Q: What makes this site hard for a small helical protein to hold? It seems to put greasy surface, charged side chains of both signs and exposed backbone close together. The target is a BrnT family toxin from bacteria, the toxin half of a toxin-antitoxin pair. All the structures and outcomes we discuss are computed; none has been measured in a laboratory. Here are the two chains, each numbered from its first residue.
Target sequence: MEFEWDDDKAAANLRKHGVAFEDAVRVFFDPLAIREQDRVVDGEERWQIIGTIGGYTLLLVAHTTTDQNNGKELIRIISARKAEKIERRRYEAS
Starting binder sequence: SEEKKRALSAIHSEYSKKIPEIERLLRERGAGEEEIRRKLWSIGRRLEEKLFPRGRFVPMSDEELRRFMEEARDEALRSV

Computed backbone of the complex, before any changes:
Amino acid sequence: MEFEWDDDKAAANLRKHGVAFEDAVRVFFDPLAIREQDRVVDGEERWQIIGTIGGYTLLLVAHTTTDQNNGKELIRIISARKAEKIERRRYEAS
Amino acid sequence: SEEKKRALSAIHSEYSKKIPEIERLLRERGAGEEEIRRKLWSIGRRLEEKLFPRGRFVPMSDEELRRFMEEARDEALRSV
């Protein structure tokens, strides 16, 4: 799995939501994270992942997934924000 | 930066291969689902703490990561 993002989008997300994309990547290290496919747009799978960073900060991260010719998935971070009550409930029930 | 993205990608690639292997081994040892969840979560937390000790990324070499994952596996299995 490879990670990438648009630097301008990362800056906008930090201003809007207070979450750096470098921190958003950390949710992918939570083995209890919940991933849901949202839709496919132009051959690109759109996903949401709910996971913890730092042990107790819960994030909702929107990302795309694309298969690459080298056999690795490419994950592009689109947005990230702190989870709300509904996402927290879902994470805790899993 | 591109260097951080590449380092994180390499680390996650190895981590994501090893976690299912550890889960399988725990199940073979008779661990219940709750114990498996706790142990896997703990491994992820410990790795994250090594990679972001004060919220800032500190890269880990391939050898350091391999050793970390082997030690985490052995510890998890020893306590089943």

A: The difficulty is doing several kinds of chemistry at once. The target offers a greasy ridge, F28 and F29 on a helix running into P31 and L32 in a loop. Around it sit acidic D7, E22 and D30, basic R26, and backbone groups that can hydrogen-bond. The 80-residue starting binder answers with two helices. On helix 1, K5 pairs with target D7, S9 bonds to the backbone of F3, and I11, H12 and Y15 cover the phenylalanines. On helix 2, R37, L40, W41 and R45 lie along the loops, L47 and L51 press against F29, and E48 pairs with R26.

Q: Start with K5 on helix 1. It forms a salt bridge with target D7, hydrogen-bonds to the backbone of W5 and lies against the W5 side chain. What does the mutation K5->E do?

A: Predicted affinity decreases. E5 keeps no lasting contact with the target, so the salt bridge, the hydrogen bond and the W5 packing all go. The likely reason is charge: a negative side chain is repelled by D7, where lysine is attracted. The parent sequence keeps K5.

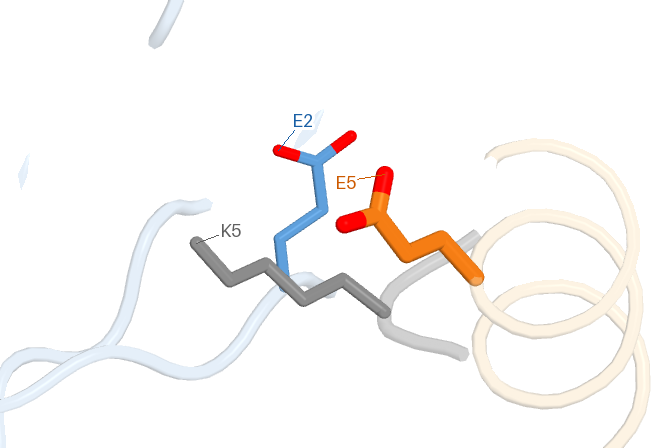
K5->E on the binder, with the old side chain in gray, the new one in orange and target residue E2 in blue; the old binder is laid onto the new pose. Each close-up shows one of several predicted models, with close polar atoms joined by dashes; the text goes by what most predictions agree on, which may be fewer bonds.

Q: Next is W41 on helix 2, whose large ring rests on target L32 and G55. What about W41->F?

A: Predicted affinity stays about level, so the parent sequence keeps W41. F41 still covers L32, but it touches D30 instead of G55. Both side chains are aromatic and greasy, which probably explains why the exchange costs so little.

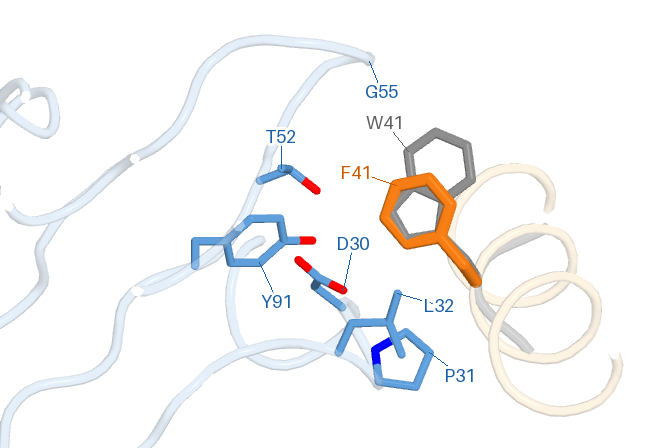
W41->F on the binder, shown with target residues D30, P31, L32, T52, G55 and Y91.

Q: E48, further along helix 2, does several jobs. It forms a salt bridge with target R26, lies against R26 and I53, and hydrogen-bonds to the backbone of G54. Suppose it becomes leucine, E48->L?

A: This variant shows a large decrease in predicted affinity, and the parent sequence is unchanged. The model doesn't settle on a trustworthy placement for L48, so its new contacts can't be read. What is certain is that leucine has no charge to offer R26 and cannot make the side-chain hydrogen bond, and that loss is the probable cause.

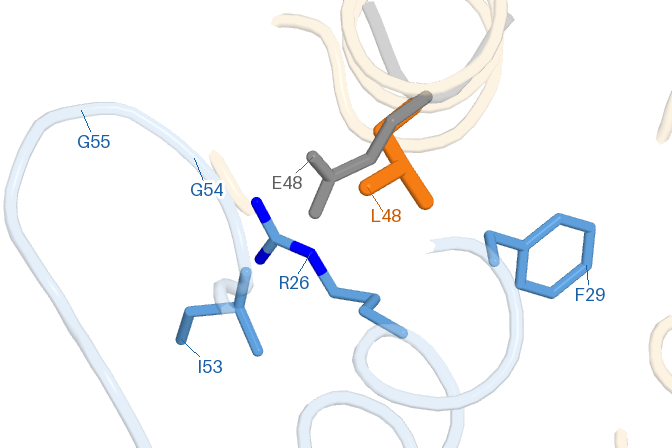
E48->L on the binder, shown with target residues R26, F29, I53, G54 and G55.

Q: L51 sits near the end of helix 2, against target F29. Would a larger greasy residue, L51->F, do the same work?

A: Not according to the model: predicted affinity decreases, and L51 stays. F51 has no lasting contact with the target. Its neighbors shift, with Y15 and I19 now reaching P31 and F52 reaching F29, while E48 no longer lies against R26. Perhaps the bulkier ring doesn't fit the space leucine fills, and the surroundings rearrange to make room.

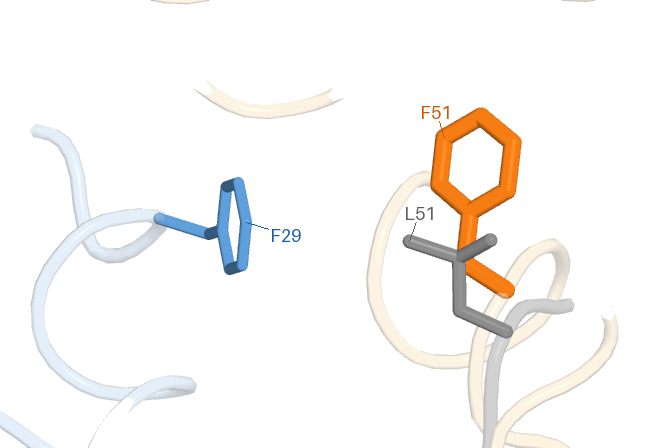
L51->F on the binder, shown with target residue F29.

Q: R45 is on helix 2, resting on target G55. What follows from R45->M?

A: Predicted affinity increases, and M45 joins the parent sequence. The new side chain leaves G55 and lies against D30. Methionine can't pair with that acidic residue, so charge is not the explanation. A flexible, uncharged chain may simply suit this partly greasy stretch better, though one contact exchanged for another is thin evidence.

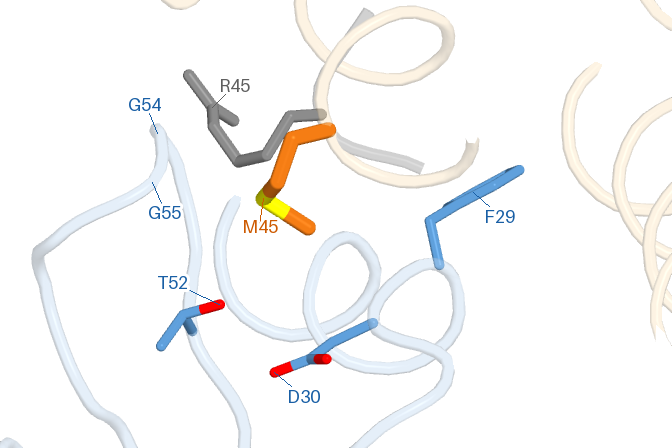
R45->M on the binder, shown with target residues F29, D30, T52, G54 and G55.

Q: With M45 in place, take W41->F once more. The tryptophan still touches target L32 and G55. Does the new neighbor matter?

A: It seems to. This time predicted affinity rises, and F41 is carried forward. The contacts are the same as when R45 was present: F41 meets D30 and L32 and gives up G55. Only the background differs, so the benefit of the smaller ring appears to depend on M45 beside it. The contacts don't show how.

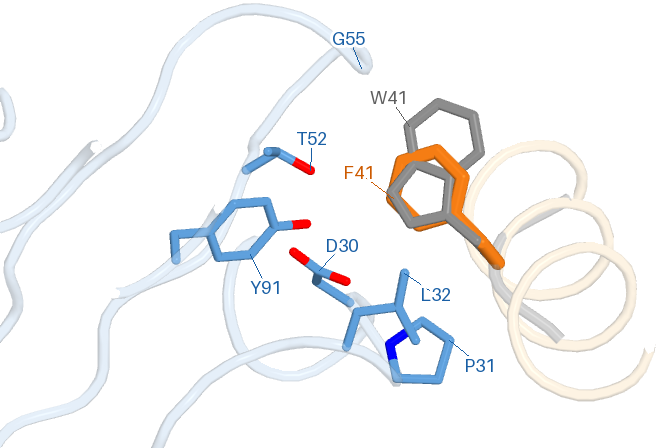
W41->F on the binder in the M45 background, shown with target residues D30, P31, L32, T52, G55 and Y91.

Q: Now the binder's own G55, in the loop after helix 2 and not to be confused with the target's G55. It only grazes target D23 and R26. What does G55->Y bring?

A: A decrease in predicted affinity, so the glycine remains. For all its size, Y55 does no more than brush R26. E48 picks up contact with I53, yet that doesn't make up the difference. The contacts don't explain the loss; one possibility is that a bulky ring with nothing firm to rest on is a burden in this loop.

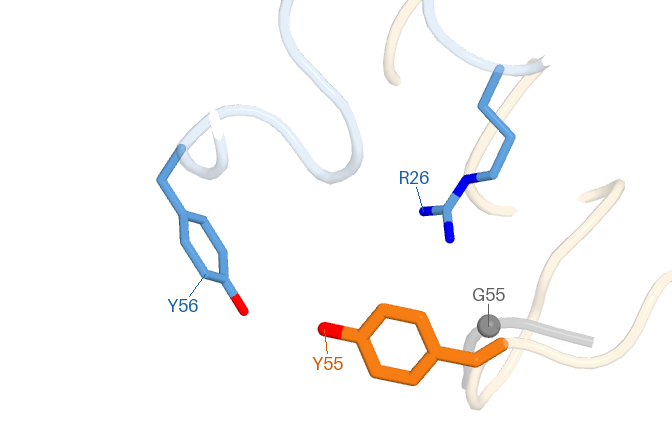
G55->Y on the binder, shown with target residues R26 and Y56.

Q: Here are two mutations in one variant, F41->Y and F52->N. F41 lies on target D30 and L32, and F52, in the loop after helix 2, lies on R26. How does the pair fare?

A: Predicted affinity falls by a large margin, and both phenylalanines stay. Neither Y41 nor N52 is placed with any confidence, so no new contacts can be described. Both changes add polarity where a greasy ring was in use, which may be the trouble, but the variant can't say which of the two does the harm.

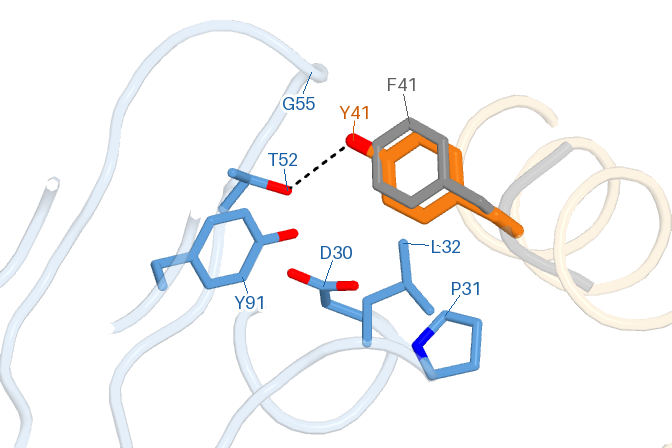
F41->Y on the binder, shown with target residues D30, P31, L32, T52, G55 and Y91.

Q: L47 on helix 2 is another residue that presses against target F29. What if it turns polar, L47->N?

A: That produces a large drop in predicted affinity, and L47 is kept. N47 merely skims F29. Elsewhere L8 moves onto F29, I19 onto P31, and S9 bonds to the backbone of M1, but M45 loses D30 and E48 loses its packing against R26. The simplest inference is that a short polar amide is a poor partner for an aromatic ring.

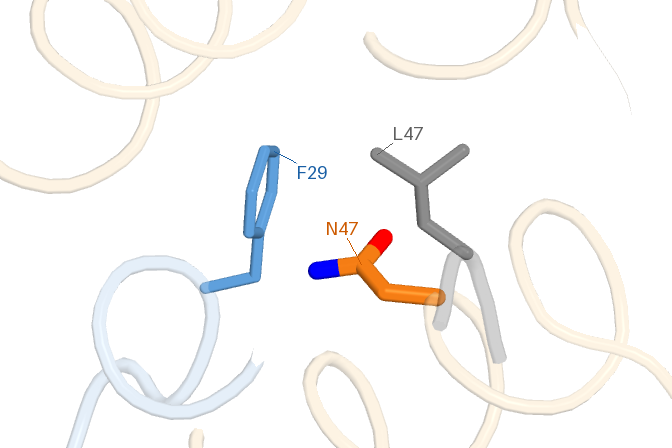
L47->N on the binder, shown with target residue F29.

Q: R37, near the start of helix 2, lies over target L32 and hydrogen-bonds to the backbone of S94. Can histidine replace it, R37->H?

A: Predicted affinity decreases, so R37 stays in the parent sequence. H37 still covers L32 but no longer bonds to S94. E48 gains contact with I53, which isn't enough to compensate. Histidine is shorter than arginine, so lost reach is a reasonable explanation.

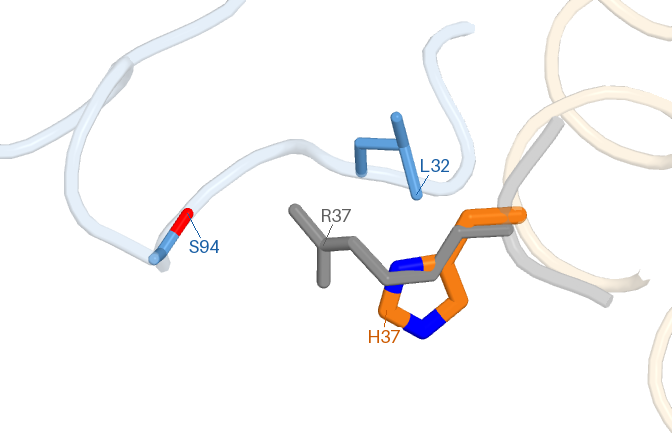
R37->H on the binder, shown with target residues L32 and S94.

Q: Another double: S13->D on helix 1 and L40->M on helix 2. S13 only skims target M1, while L40 lies against P31. What does the variant do?

A: It lowers predicted affinity, and neither mutation is kept. That is instructive, because D13 gains a salt bridge with K72 and a hydrogen bond to the backbone of M1, and M40 holds on to P31. Meanwhile S9 exchanges its bond to the backbone of F3 for one to M1. That shift may offset the new salt bridge, but the two mutations can't be separated here.

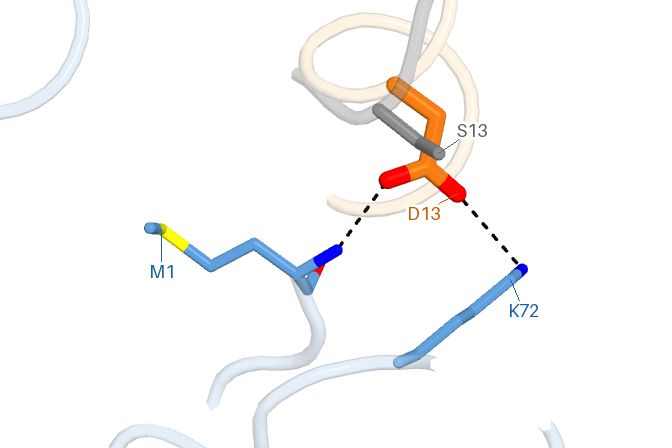
S13->D on the binder, shown with target residues M1 and K72.

Q: K4, near the start of helix 1, comes close to target E22 without really engaging it. What happens with K4->L?

A: Predicted affinity increases, and L4 enters the parent sequence. L4 lies firmly against E22, and E48 also gains contact with I53. Leucine has no charge to pair with E22, so the benefit more likely comes from closer packing than from electrostatics.

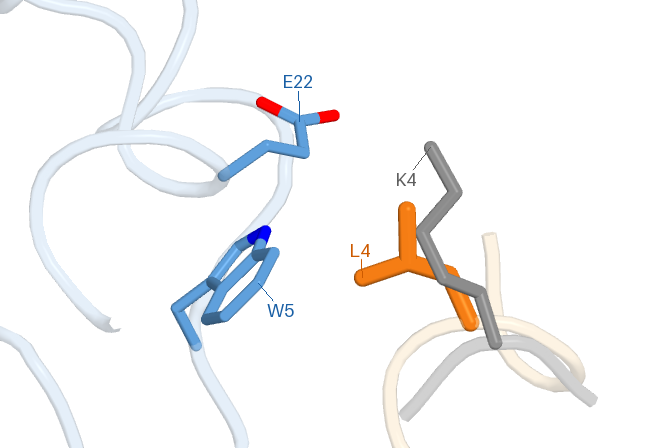
K4->L on the binder, shown with target residues W5 and E22.

Q: Consider R37->N together with E48->A. R37 covers target L32 and bonds to the backbone of S94; E48 has its salt bridge with R26, its packing on R26 and I53, and its bond to the backbone of G54. What is left after both changes?

A: Too little, it appears: predicted affinity drops sharply, and both original residues stay. N37 keeps L32 but loses S94, and A48 has no lasting contact at all. F41 gains P31, while the binder's E2 ends up near target D7, which has the same charge. Losing two polar anchors together is the likely cause, though the variant doesn't divide the blame.

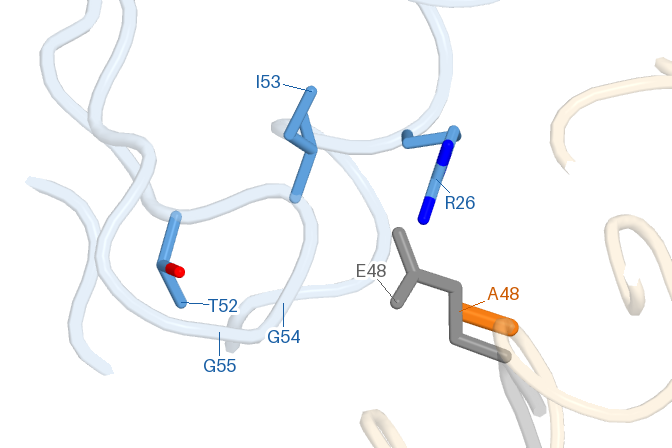
E48->A on the binder, shown with target residues R26, T52, I53, G54 and G55.

Q: S9, on helix 1, touches target E2 and hydrogen-bonds to the backbone of F3. Would a greasy side chain, S9->I, gain more from F3?

A: It does gain contact, since I9 lies against both E2 and F3. Even so, predicted affinity decreases by a large amount, and S9 stays. Isoleucine cannot make the side-chain hydrogen bond to the F3 backbone, and the added greasy contact doesn't seem to pay for that loss.

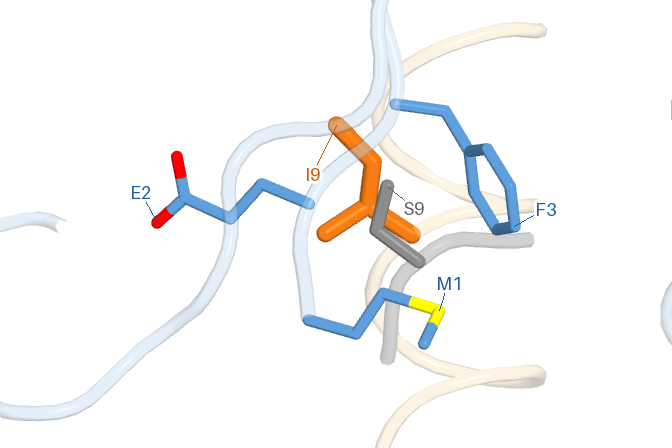
S9->I on the binder, shown with target residues M1, E2 and F3.

Q: Next, L4->M with K5->A. L4 lies on target E22, and K5 touches E4 and W5, bonds to the W5 backbone and pairs with D7. What changes?

A: Predicted affinity decreases, and the parent sequence keeps L4 and K5. M4 still rests on E22. A5 still touches W5, but the salt bridge and the hydrogen bond are gone. The lost polar contacts all belong to position 5, which makes K5->A the likelier culprit, though a contribution from M4 can't be excluded.

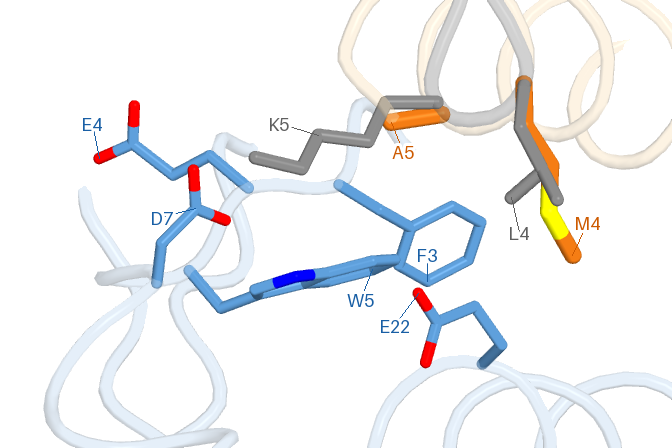
K5->A and L4->M on the binder, shown with target residues F3, E4, W5, D7 and E22.

Q: Two on helix 1: H12->A and I19->L. H12 touches target M1, F3, F28 and F29 and bonds to the backbone of F28, while I19 has no lasting contact. Where does this pair lead?

A: To an increase in predicted affinity, and both mutations are carried forward. A12 still touches M1, F3 and F29, but gives up F28 and the hydrogen bond. L19 now lies on P31, and F41 loses D30. The new greasy contact at P31 may help, yet the gain belongs to the pair; neither mutation is tested alone.

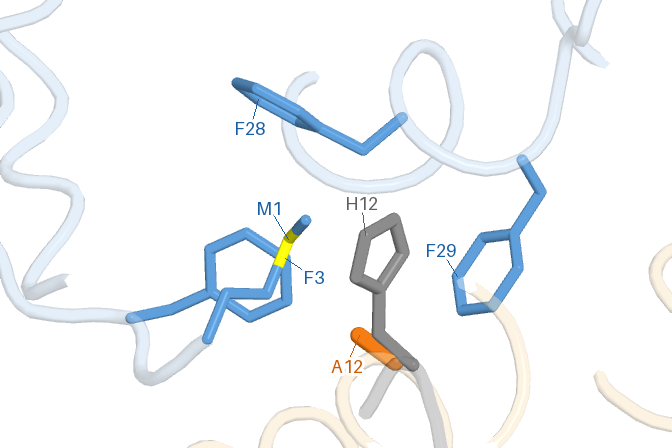
H12->A on the binder, shown with target residues M1, F3, F28 and F29.

Q: And G44, on helix 2, which just grazes target F29 and P31? What does G44->I do?

A: Predicted affinity falls heavily, and G44 stays. I44 does lie against F29 and P31, and L8 reaches V25. But L19 loses P31, R37 loses its bond to S94, and M45 loses D30. The added bulk probably pushes neighboring residues out of place.

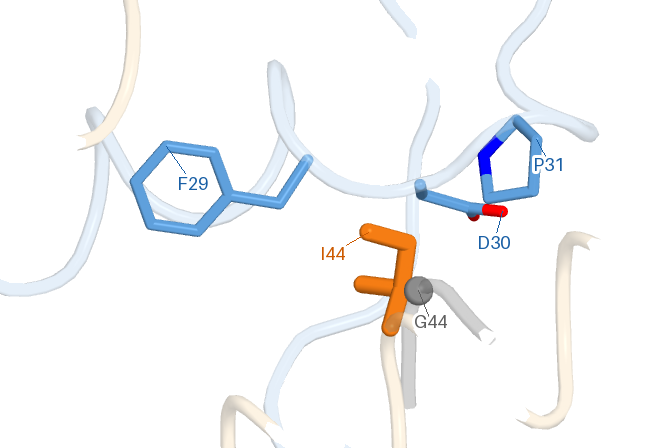
G44->I on the binder, shown with target residues F29, D30 and P31.

Q: So which sequence comes out best overall?

A: The parent sequence that carries K4->L, H12->A, I19->L, W41->F and R45->M. Its predicted affinity is far higher than the starting design's, and the model is confident of its interface.
Best binder sequence: SEELKRALSAIASEYSKKLPEIERLLRERGAGEEEIRRKLFSIGMRLEEKLFPRGRFVPMSDEELRRFMEEARDEALRSV

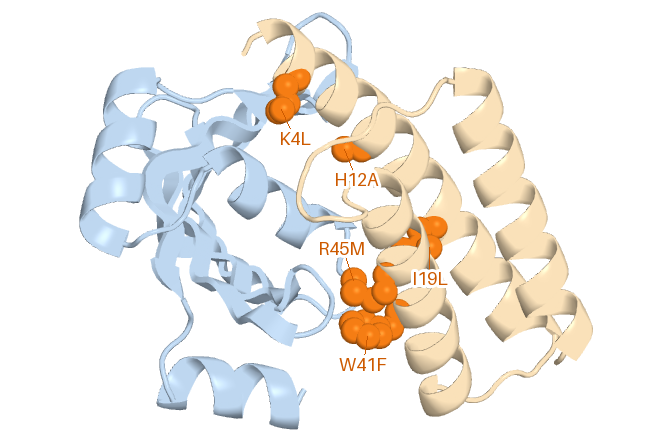
The whole final complex, with the target in pale blue, the binder in pale orange, and the side chains that differ from the start as orange spheres.

Q: What, then, does this target want from a binder?

A: The predictions favor a greasy core with a few well-placed polar anchors. For the core, they favor leucine at 47 and 51 against target F29: asparagine at 47 and phenylalanine at 51 both do worse. Position 41 suits phenylalanine once methionine is at 45, and leucine at 4 is preferred to lysine. Alanine at 12 with leucine at 19 is favored as a pair.

Among the anchors, position 5 wants a positive side chain facing D7, and position 48 wants a negative one facing R26 that can also bond to the G54 backbone. S9 should keep its small hydrogen-bonding side chain for the F3 backbone, and R37 its long one for S94. The evidence is cleanest for K5->E, E48->L, S9->I and R37->H, each tested alone.

The things to avoid are trading an anchor for greasy contact, as S9->I does, and adding bulk at the binder's G44 or G55. A new contact is no guarantee either: D13 gains a salt bridge in a variant that still does worse, although L40->M is present too. Judge a mutation by what its neighbors lose as well as by what it touches.